# Antibody Fv design against a bacterial OmpA-like domain-containing protein

Target sequence: MYVNFDTDQTTIRPESEPTVAEVVTLLRQHPQLRLGVEGHTDNTGSPAHNRQLSQGRAQAVVAKLTQAGIATERLRAAGFGSDKPLVANDTEPHKAQNRRVELVKL

Starting Fv, numbered sequentially along each chain: VH: QVQLQQSGTELMRPGASVKISCKAFGYTFTSFGINWMKQRPGQGLDWIGYISPQLLMATNNRKFKGKATLTVDRSSSTAYMELSSLTSEDSAVYYCARPYNKDSPLAYWGQGTLVTVSA VL: DIVLTQSPTYLAVSLGQRATISCRASESLPARLAEWFHWYQQKPGQPPKLLIYRVSNLASGIPARFSGSGSRTDFTLTINPVETDDVATYYCQQEGTDTSTFGSGTKLEIK

Here is the predicted structure of the unmutated complex.
Amino acid sequence: MYVNFDTDQTTIRPESEPTVAEVVTLLRQHPQLRLGVEGHTDNTGSPAHNRQLSQGRAQAVVAKLTQAGIATERLRAAGFGSDKPLVANDTEPHKAQNRRVELVKL
Amino acid sequence: QVQLQQSGTELMRPGASVKISCKAFGYTFTSFGINWMKQRPGQGLDWIGYISPQLLMATNNRKFKGKATLTVDRSSSTAYMELSSLTSEDSAVYYCARPYNKDSPLAYWGQGTLVTVSA
Amino acid sequence: DIVLTQSPTYLAVSLGQRATISCRASESLPARLAEWFHWYQQKPGQPPKLLIYRVSNLASGIPARFSGSGSRTDFTLTINPVETDDVATYYCQQEGTDTSTFGSGTKLEIK
Repeated sequence: MYVNFDTDQTTIRPESEPTVAEVVTLLRQHPQLRLGVEGHTDNTGSPAHNRQLSQGRAQAVVAKLTQAGIATERLRAAGFGSDKPLVANDTEPHKAQNRRVELVKL
Repeated sequence: QVQLQQSGTELMRPGASVKISCKAFGYTFTSFGINWMKQRPGQGLDWIGYISPQLLMATNNRKFKGKATLTVDRSSSTAYMELSSLTSEDSAVYYCARPYNKDSPLAYWGQGTLVTVSA
Repeated sequence: DIVLTQSPTYLAVSLGQRATISCRASESLPARLAEWFHWYQQKPGQPPKLLIYRVSNLASGIPARFSGSGSRTDFTLTINPVETDDVATYYCQQEGTDTSTFGSGTKLEIK
């Protein structure tokens, strides 16, 4: 599951709100489920900037989940900068796909 | 027009703490992170860390963990670095710097702040 | 952590000749990080000045007689021709995700 972002933003795009709601439902249905919340960037910007931005994106998603009542200890936030592209950073649509948070089973 | 102005020379005793300021002029402070560097006399540069005024997040070089604390005050457009438990090894010139843009490295540097810790 | 070793430590060059400064990373760099490799000039009493960024891009206001090249672990700054204003110490830098490292430095003198 992916949550997407605009360039240099940690604000969750409105079109990703249904995905966040789906994740909340999944976590409520499976009380033992723990998720990694993994932030990512496209390839613009320095490595240090992208590490911090991706961490901020992961934290924004964690905040949404905890505001919905999910226990913090079920979630692990991490930022990966541009180290793990989903697709090549060769077009703006592809860069937009890379500007994301991935929800992964721990 | 872009300028980073650092606080003045600090003469310190061992065991004390010192807080160095880096005031930004000529740009939107939250648009760029601030890097901090240490340079001992006659020696090269050590990167201390990076702080984002936008994200309020700091990344410290492991070599300076517990030694240097990076903060910002967005209302005054000022970045700070605090050095704790000073020793003679902390005697150096300290620089703040920001990138020219997102795709280039450190182009705008403060003038440097000399910290001298008596033996 | 990456260590950047510059050579030579001291370089004496005649006016009008070519100066070549090398910087070697202690480990192989991923292609993404190898792009974030830069060169600075520093004169006594001044902060460093950016010369070359991301391997080979000339910084604003820097004369075209400065150039950079390299890949992976080996990077080079070239000054051609050397002028009196070039007497300085030169540093390479590699930007990482959690750390950034400066090279050991090369002091250029006119012989």

All structures and effects on binding were computed by prediction rather than measured.

## Threonine in place of heavy Ala58

Threonine in place of heavy Ala58, in CDR-H2, scored level with the starting design, which remained the incumbent. Both residues only grazed the target's Gln52, so the added hydroxyl and methyl groups apparently found little to do.

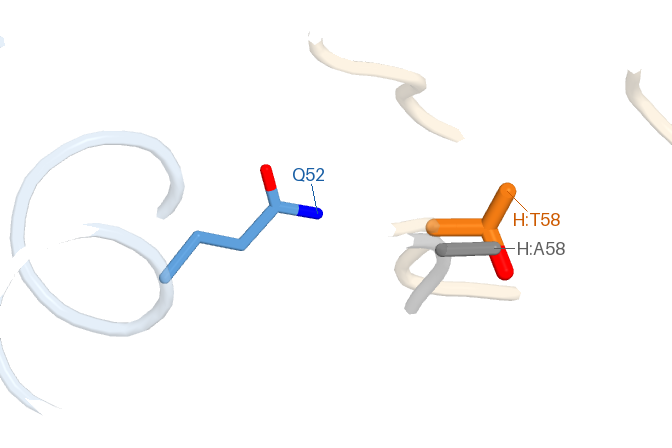
Threonine (orange) in place of heavy Ala58 (gray), with target Gln52 (blue). Throughout, dashed lines are the polar contacts of just the one model drawn; the description keeps to bonds found in a majority of the models.

## Heavy Thr58 and Lys103 with light Glu97

Threonine in place of heavy Ala58, lysine in place of heavy Asp103 and glutamate in place of light Thr97 were together expected to enhance affinity. This candidate became the incumbent.

In CDR-L3, Thr97 had only brushed the target, whereas Glu97 packed against target Pro47 and Arg51 and formed a salt bridge with that arginine, despite the like charge of target Asp83 nearby. In CDR-H3, Lys103 gave up the aspartate's hydrogen bond to the target's Gly45 backbone and merely skimmed target Thr44. Thr58 stayed peripheral. The new charge pair was a plausible source of the gain, though its contribution was not isolated.

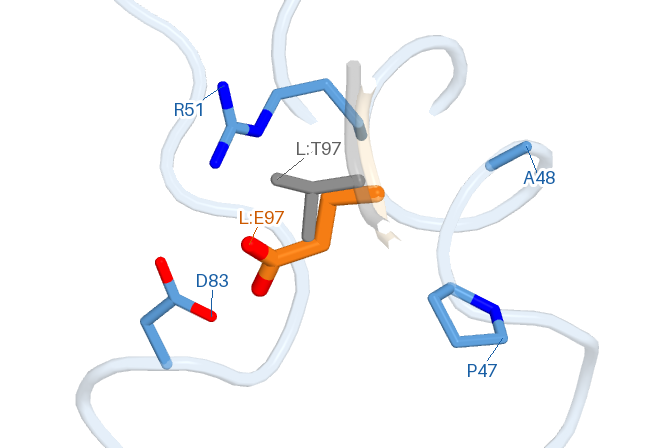
Glutamate in place of light Thr97, with target Pro47, Ala48, Arg51 and Asp83.

## Leucine in place of light Gly96

Leucine in place of light Gly96 scored far below the incumbent, and no reliable binding arrangement emerged. This CDR-L3 glycine had lightly touched Pro47 and Ala48, at the start of a target helix. A branched side chain may have lacked room there, or distorted the loop.

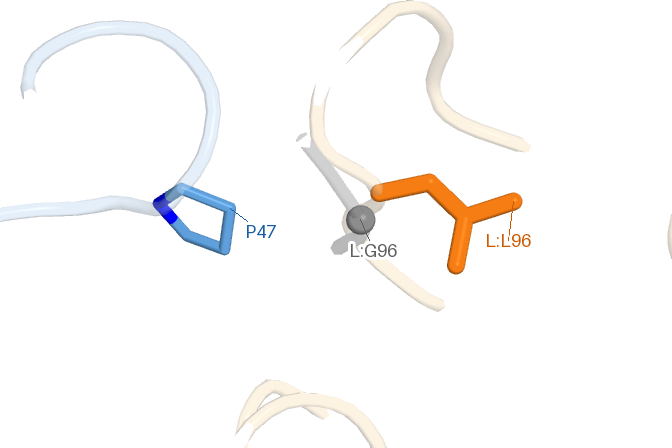
Leucine in place of light Gly96, with target Pro47.

## Heavy Lys52, Arg54 and Pro55

This candidate put lysine in place of heavy Ser52, arginine in place of heavy Gln54 and proline in place of heavy Leu55. It was expected to reduce affinity sharply, and its position on the target was uncertain. Ser52 had made little contact, but Gln54 had hydrogen-bonded to the target's Asp8 backbone and Leu55 had rested against target Gln52. Added charge, lost contacts or proline's backbone constraint could each have upset CDR-H2.

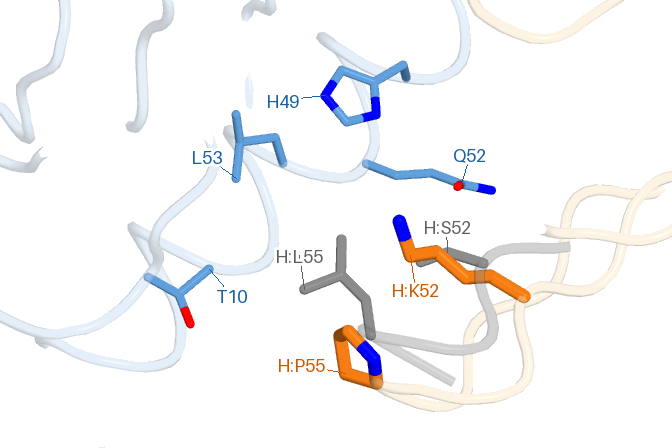
Proline in place of heavy Leu55 and lysine in place of heavy Ser52, with target Thr10, His49, Gln52 and Leu53.

## Heavy Val51 and Leu52

With valine in place of heavy Ile51 and leucine in place of heavy Ser52, the candidate scored below the incumbent. Val51 hardly reached the target, while Leu52 gained packing against target His49 and Gln52 and a backbone hydrogen bond to the latter. However, heavy Leu55 stopped packing against target Gln52, and heavy Lys102 against target Asp8. The new contacts seemed to come at the expense of established ones.

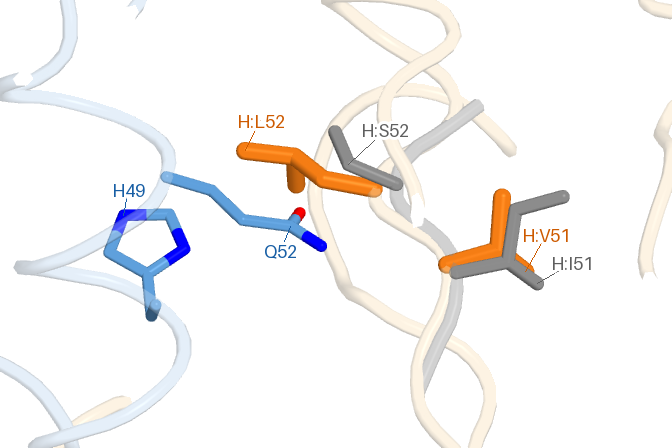
Leucine in place of heavy Ser52 and valine in place of heavy Ile51, with target His49 and Gln52.

## Heavy Arg58 and Leu102 with light Lys32

Arginine in place of heavy Thr58, leucine in place of heavy Lys102 and lysine in place of light Arg32 scored far below the incumbent, leaving the complex poorly defined. Thr58 had been marginal, but Lys102 in CDR-H3 and Arg32 in CDR-L1 had formed salt bridges with target Asp8 and Asp83, respectively. Leucine could not pair with a carboxylate, and lysine kept arginine's charge without its geometry. These effects could not be separated.

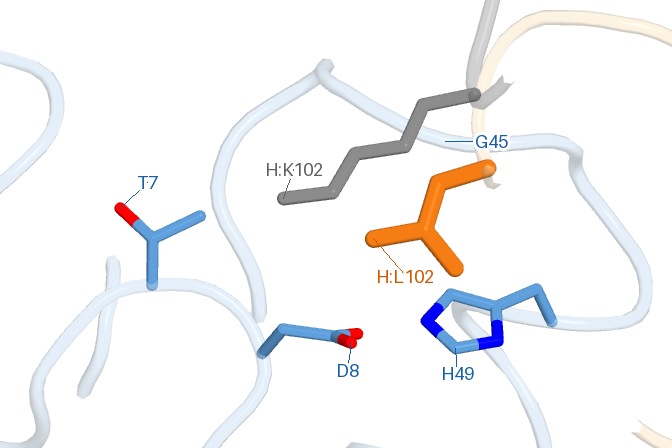
Leucine in place of heavy Lys102, with target Thr7, Asp8, Gly45 and His49.

## Heavy Pro55 and Tyr102

A steep reduction in affinity was expected from proline in place of heavy Leu55 with tyrosine in place of heavy Lys102. The Fv could not be placed with confidence. Proline removed the leucine that had lain against target Gln52, and tyrosine removed the charge that had complemented target Asp8. Either might have been responsible.

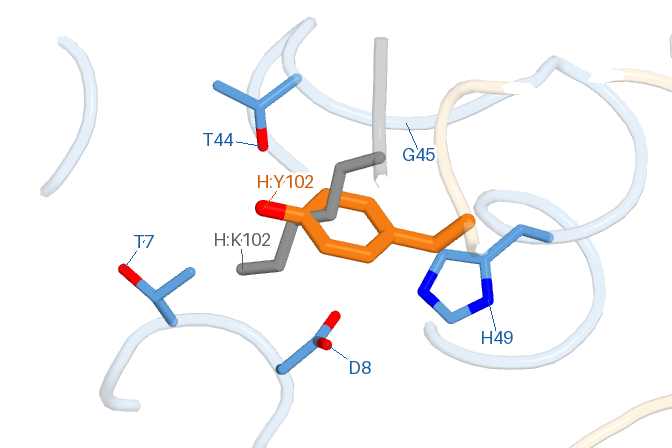
Tyrosine in place of heavy Lys102, with target Thr7, Asp8, Thr44, Gly45 and His49.

## Leucine in place of light Arg32

Leucine in place of light Arg32 scored far below the incumbent and yielded no dependable model of the complex. Arginine had both packed against target Asp83 and paired with its charge. A hydrocarbon side chain could offer that carboxylate neither charge nor hydrogen bonds, suggesting that the site needed a polar partner.

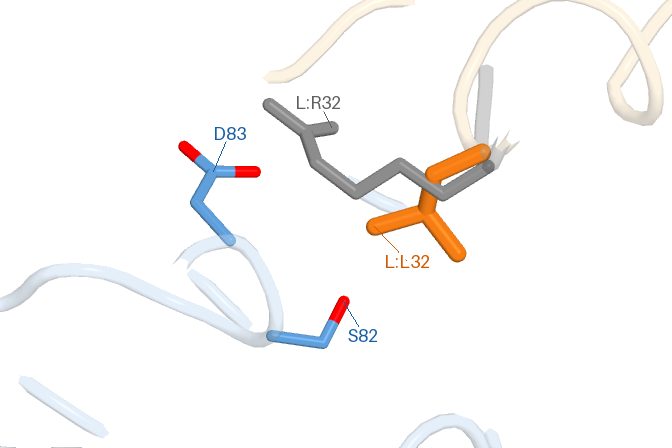
Leucine in place of light Arg32, with target Ser82 and Asp83.

## Serine in place of light Arg32

Serine in place of light Arg32 was expected to reduce affinity, though less severely than leucine. The salt bridge and packing with target Asp83 dwindled to a glancing contact. Serine was polar but probably too short to engage the carboxylate.

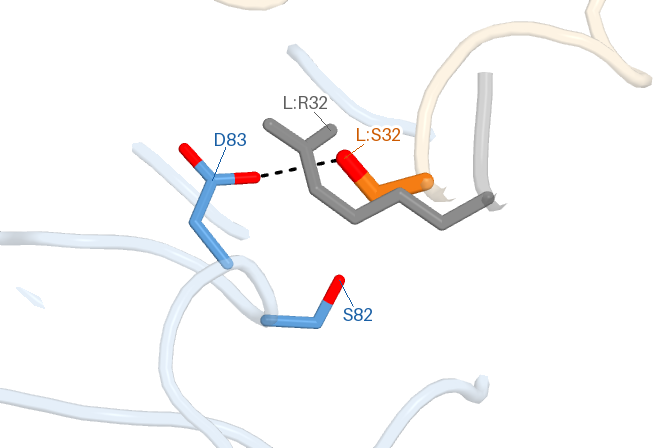
Serine in place of light Arg32, with target Ser82 and Asp83.

## Heavy Lys50 and light Ile96

Combining lysine in place of heavy Tyr50 with isoleucine in place of light Gly96 put the candidate far below the incumbent, without a credible binding arrangement. Tyr50, in CDR-H2, had covered Ala48, His49 and Gln52 on the target helix, a patch perhaps ill suited to a charged side chain. Yet bulk at light position 96 had already been costly alone, so the lysine's effect remained unknown.

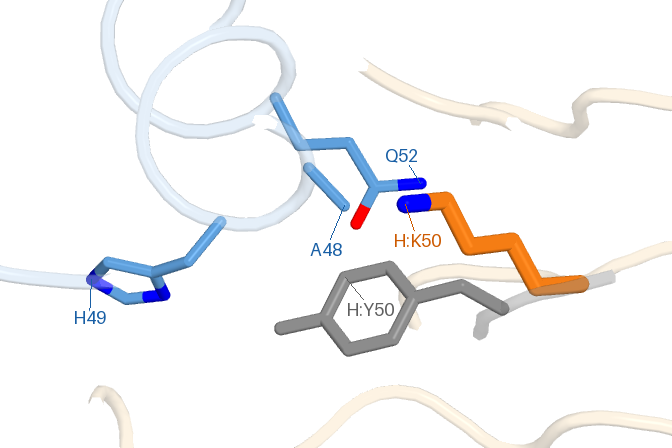
Lysine in place of heavy Tyr50, with target Ala48, His49 and Gln52.

## Glycine in place of heavy Pro105

Glycine in place of heavy Pro105 was expected to enhance affinity and became part of the incumbent. Neither residue made persistent contact with the target, so contacts did not explain the gain. A freer backbone may have let CDR-H3 settle more favorably.

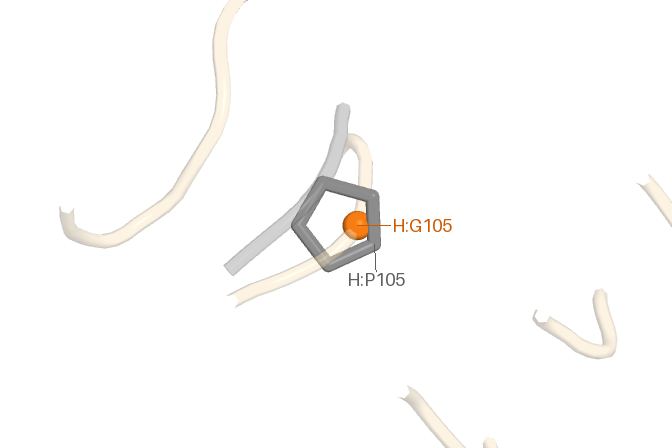
Glycine in place of heavy Pro105, with no target residue close enough to show.

## Glutamine in place of heavy Leu55

The candidate with glutamine in place of heavy Leu55 scored below the incumbent. Leucine's packing against target Gln52 gave way to faint contacts with target Thr10, Gln52, Leu53 and Gly56, and heavy Lys102 no longer packed against target Asp8. This part of the helix appeared to prefer a snug nonpolar side chain to a flexible amide.

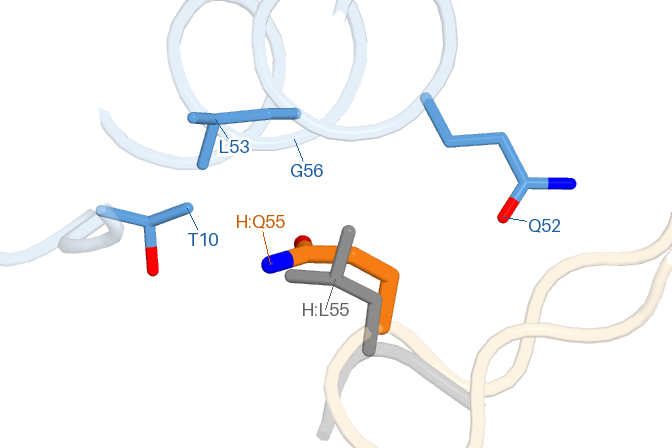
Glutamine in place of heavy Leu55, with target Thr10, Gln52, Leu53 and Gly56.

## Glutamate in place of light Asp98

Glutamate in place of light Asp98 was expected to leave affinity about unchanged, and the incumbent stood. Both acids formed a salt bridge from CDR-L3 to target Arg51, suggesting that charge mattered more than length. Heavy Lys102 lost its packing against target Asp8 without evident cost, so that loss alone was unlikely to explain earlier declines.

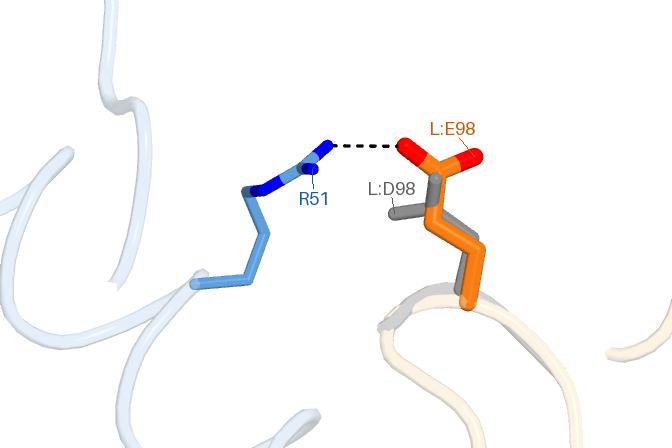
Glutamate in place of light Asp98, with target Arg51.

## Tryptophan in place of light Glu97

Tryptophan in place of light Glu97 scored far below the incumbent. Its ring packed against target Pro47, Arg51, Ser82 and Asp83, while light Arg32 and Glu95 gained packing against target Pro85 and Pro47, respectively. The salt bridge from position 97 to target Arg51 was gone, however. Broader contact apparently could not make up for the missing charge pair, and the ring's bulk may have added strain.

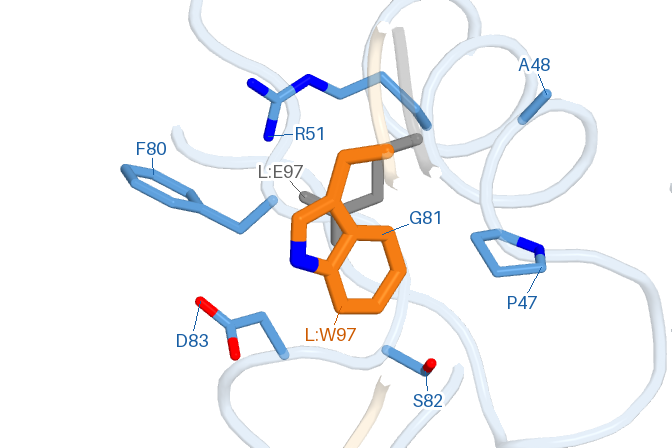
Tryptophan in place of light Glu97, with target Pro47, Arg51, Ser82 and Asp83 among the surrounding residues.

## Heavy Leu50 and light His32

Leucine in place of heavy Tyr50, together with histidine in place of light Arg32, scored above the incumbent, and both mutations were carried forward. Leu50 kept the packing against target Ala48 and Gln52 but not His49. It gained a backbone hydrogen bond to target Gln52 as heavy Met57 lost its own.

His32 exchanged the salt bridge with target Asp83 for a hydrogen bond. Unlike leucine or serine, it seemed to have both the polarity and the reach for that carboxylate. Neither mutation could be credited separately.

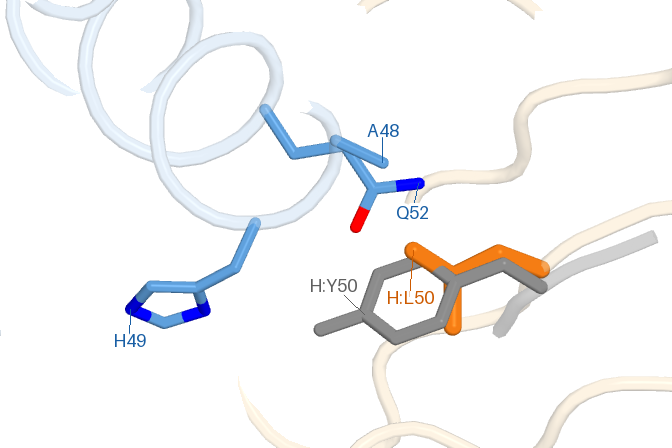
Leucine in place of heavy Tyr50, with target Ala48, His49 and Gln52.

## Heavy Asn52 with light Met33 and Thr97

Asparagine in place of heavy Ser52, methionine in place of light Leu33 and threonine in place of light Glu97 were expected to reduce affinity greatly. Asn52 only skirted the target helix, Met33 lost leucine's packing against target Pro47, and Thr97 lost glutamate's packing and its salt bridge to target Arg51. Heavy Gln54 also lost its hydrogen bond to the target's Asp8 backbone, and heavy Leu55 shifted from target Gln52 to Leu53. Both chains thus gave up contacts, with no single mutation identifiable as the cause.

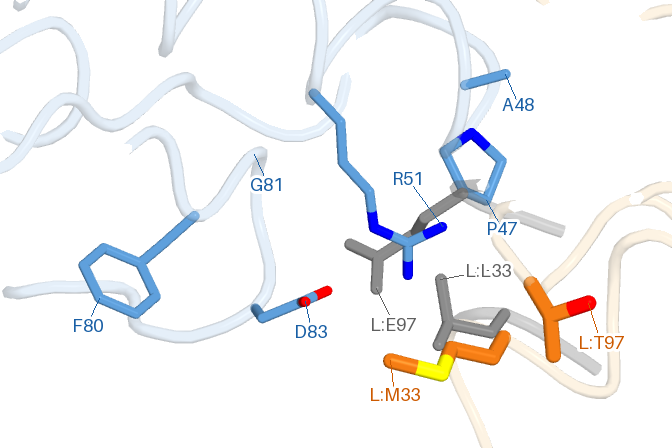
Threonine in place of light Glu97 and methionine in place of light Leu33, with target Pro47, Ala48, Arg51 and Asp83 among the surrounding residues.

## Heavy Tyr50 and Arg100 with light Leu37

Tyrosine in place of heavy Leu50, arginine in place of heavy Tyr100 and leucine in place of light Phe37 scored about even with the incumbent, which was retained. Tyr50 regained packing against target His49, and the backbone hydrogen bond to target Gln52 passed back to heavy Met57. Heavy position 100, in CDR-H3, and light framework position 37 had no lasting target contact before or after. Unless the mutations offset one another, tyrosine and leucine served similarly at heavy position 50.

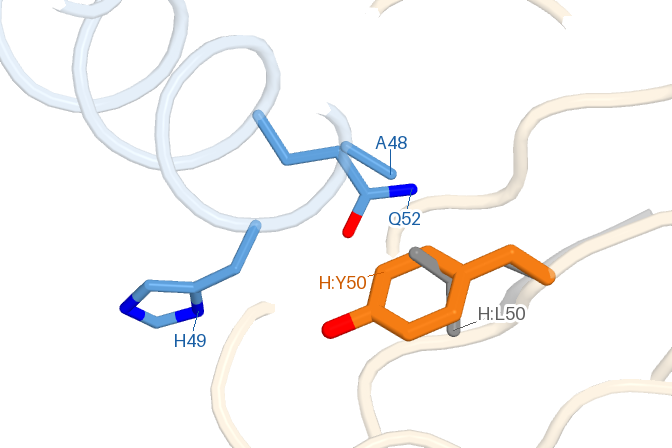
Tyrosine in place of heavy Leu50, with target Ala48, His49 and Gln52.

## The resulting Fv and the target's preferences

The best design carried heavy Leu50, Thr58, Lys103 and Gly105 with light His32 and Glu97. It scored far above the start, with a confidently predicted interface.

Its sequences: VH: QVQLQQSGTELMRPGASVKISCKAFGYTFTSFGINWMKQRPGQGLDWIGLISPQLLMTTNNRKFKGKATLTVDRSSSTAYMELSSLTSEDSAVYYCARPYNKKSGLAYWGQGTLVTVSA VL: DIVLTQSPTYLAVSLGQRATISCRASESLPAHLAEWFHWYQQKPGQPPKLLIYRVSNLASGIPARFSGSGSRTDFTLTINPVETDDVATYYCQQEGEDTSTFGSGTKLEIK

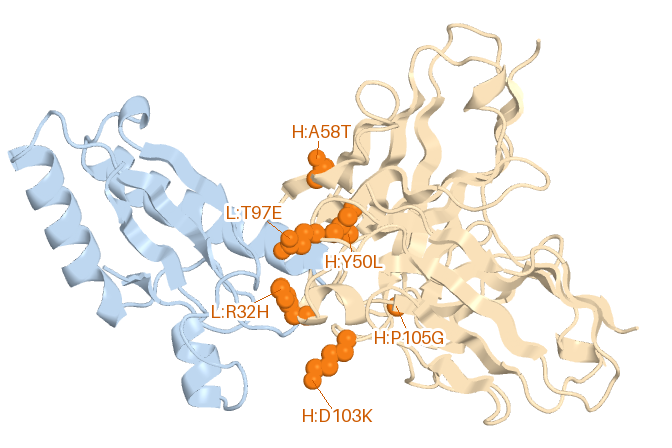
The final complex, with the target pale blue, the Fv pale orange and side chains differing from the start as orange spheres.

The predictions favored uncharged packing along the target helix. Heavy Leu50, or probably tyrosine, suited target Ala48 and Gln52, while heavy Leu55 and Met57 also leaned on Gln52 and heavy Thr59 hydrogen-bonded to it. Light Leu33 and Trp36 covered target Pro47. Light position 96 appeared to need glycine's small size, its backbone hydrogen-bonding to that of target Ala48 in the final model.

Around that patch, the predictions favored complementary polar partners: glutamate at light 97 and either acid at light 98 for target Arg51, and histidine or arginine at light 32 for target Asp83. Heavy Lys102 and Gln54 engaged target Asp8, though neither was varied alone. Away from the contacts, glycine was preferred to proline at heavy 105.

The predictions argued against bulk at light 96, leucine or serine at light 32, glutamine at heavy 55, and trading the acid at light 97 for more packing. Candidates with proline at heavy 55 or larger residues at heavy 52 also scored lower, though always alongside other mutations.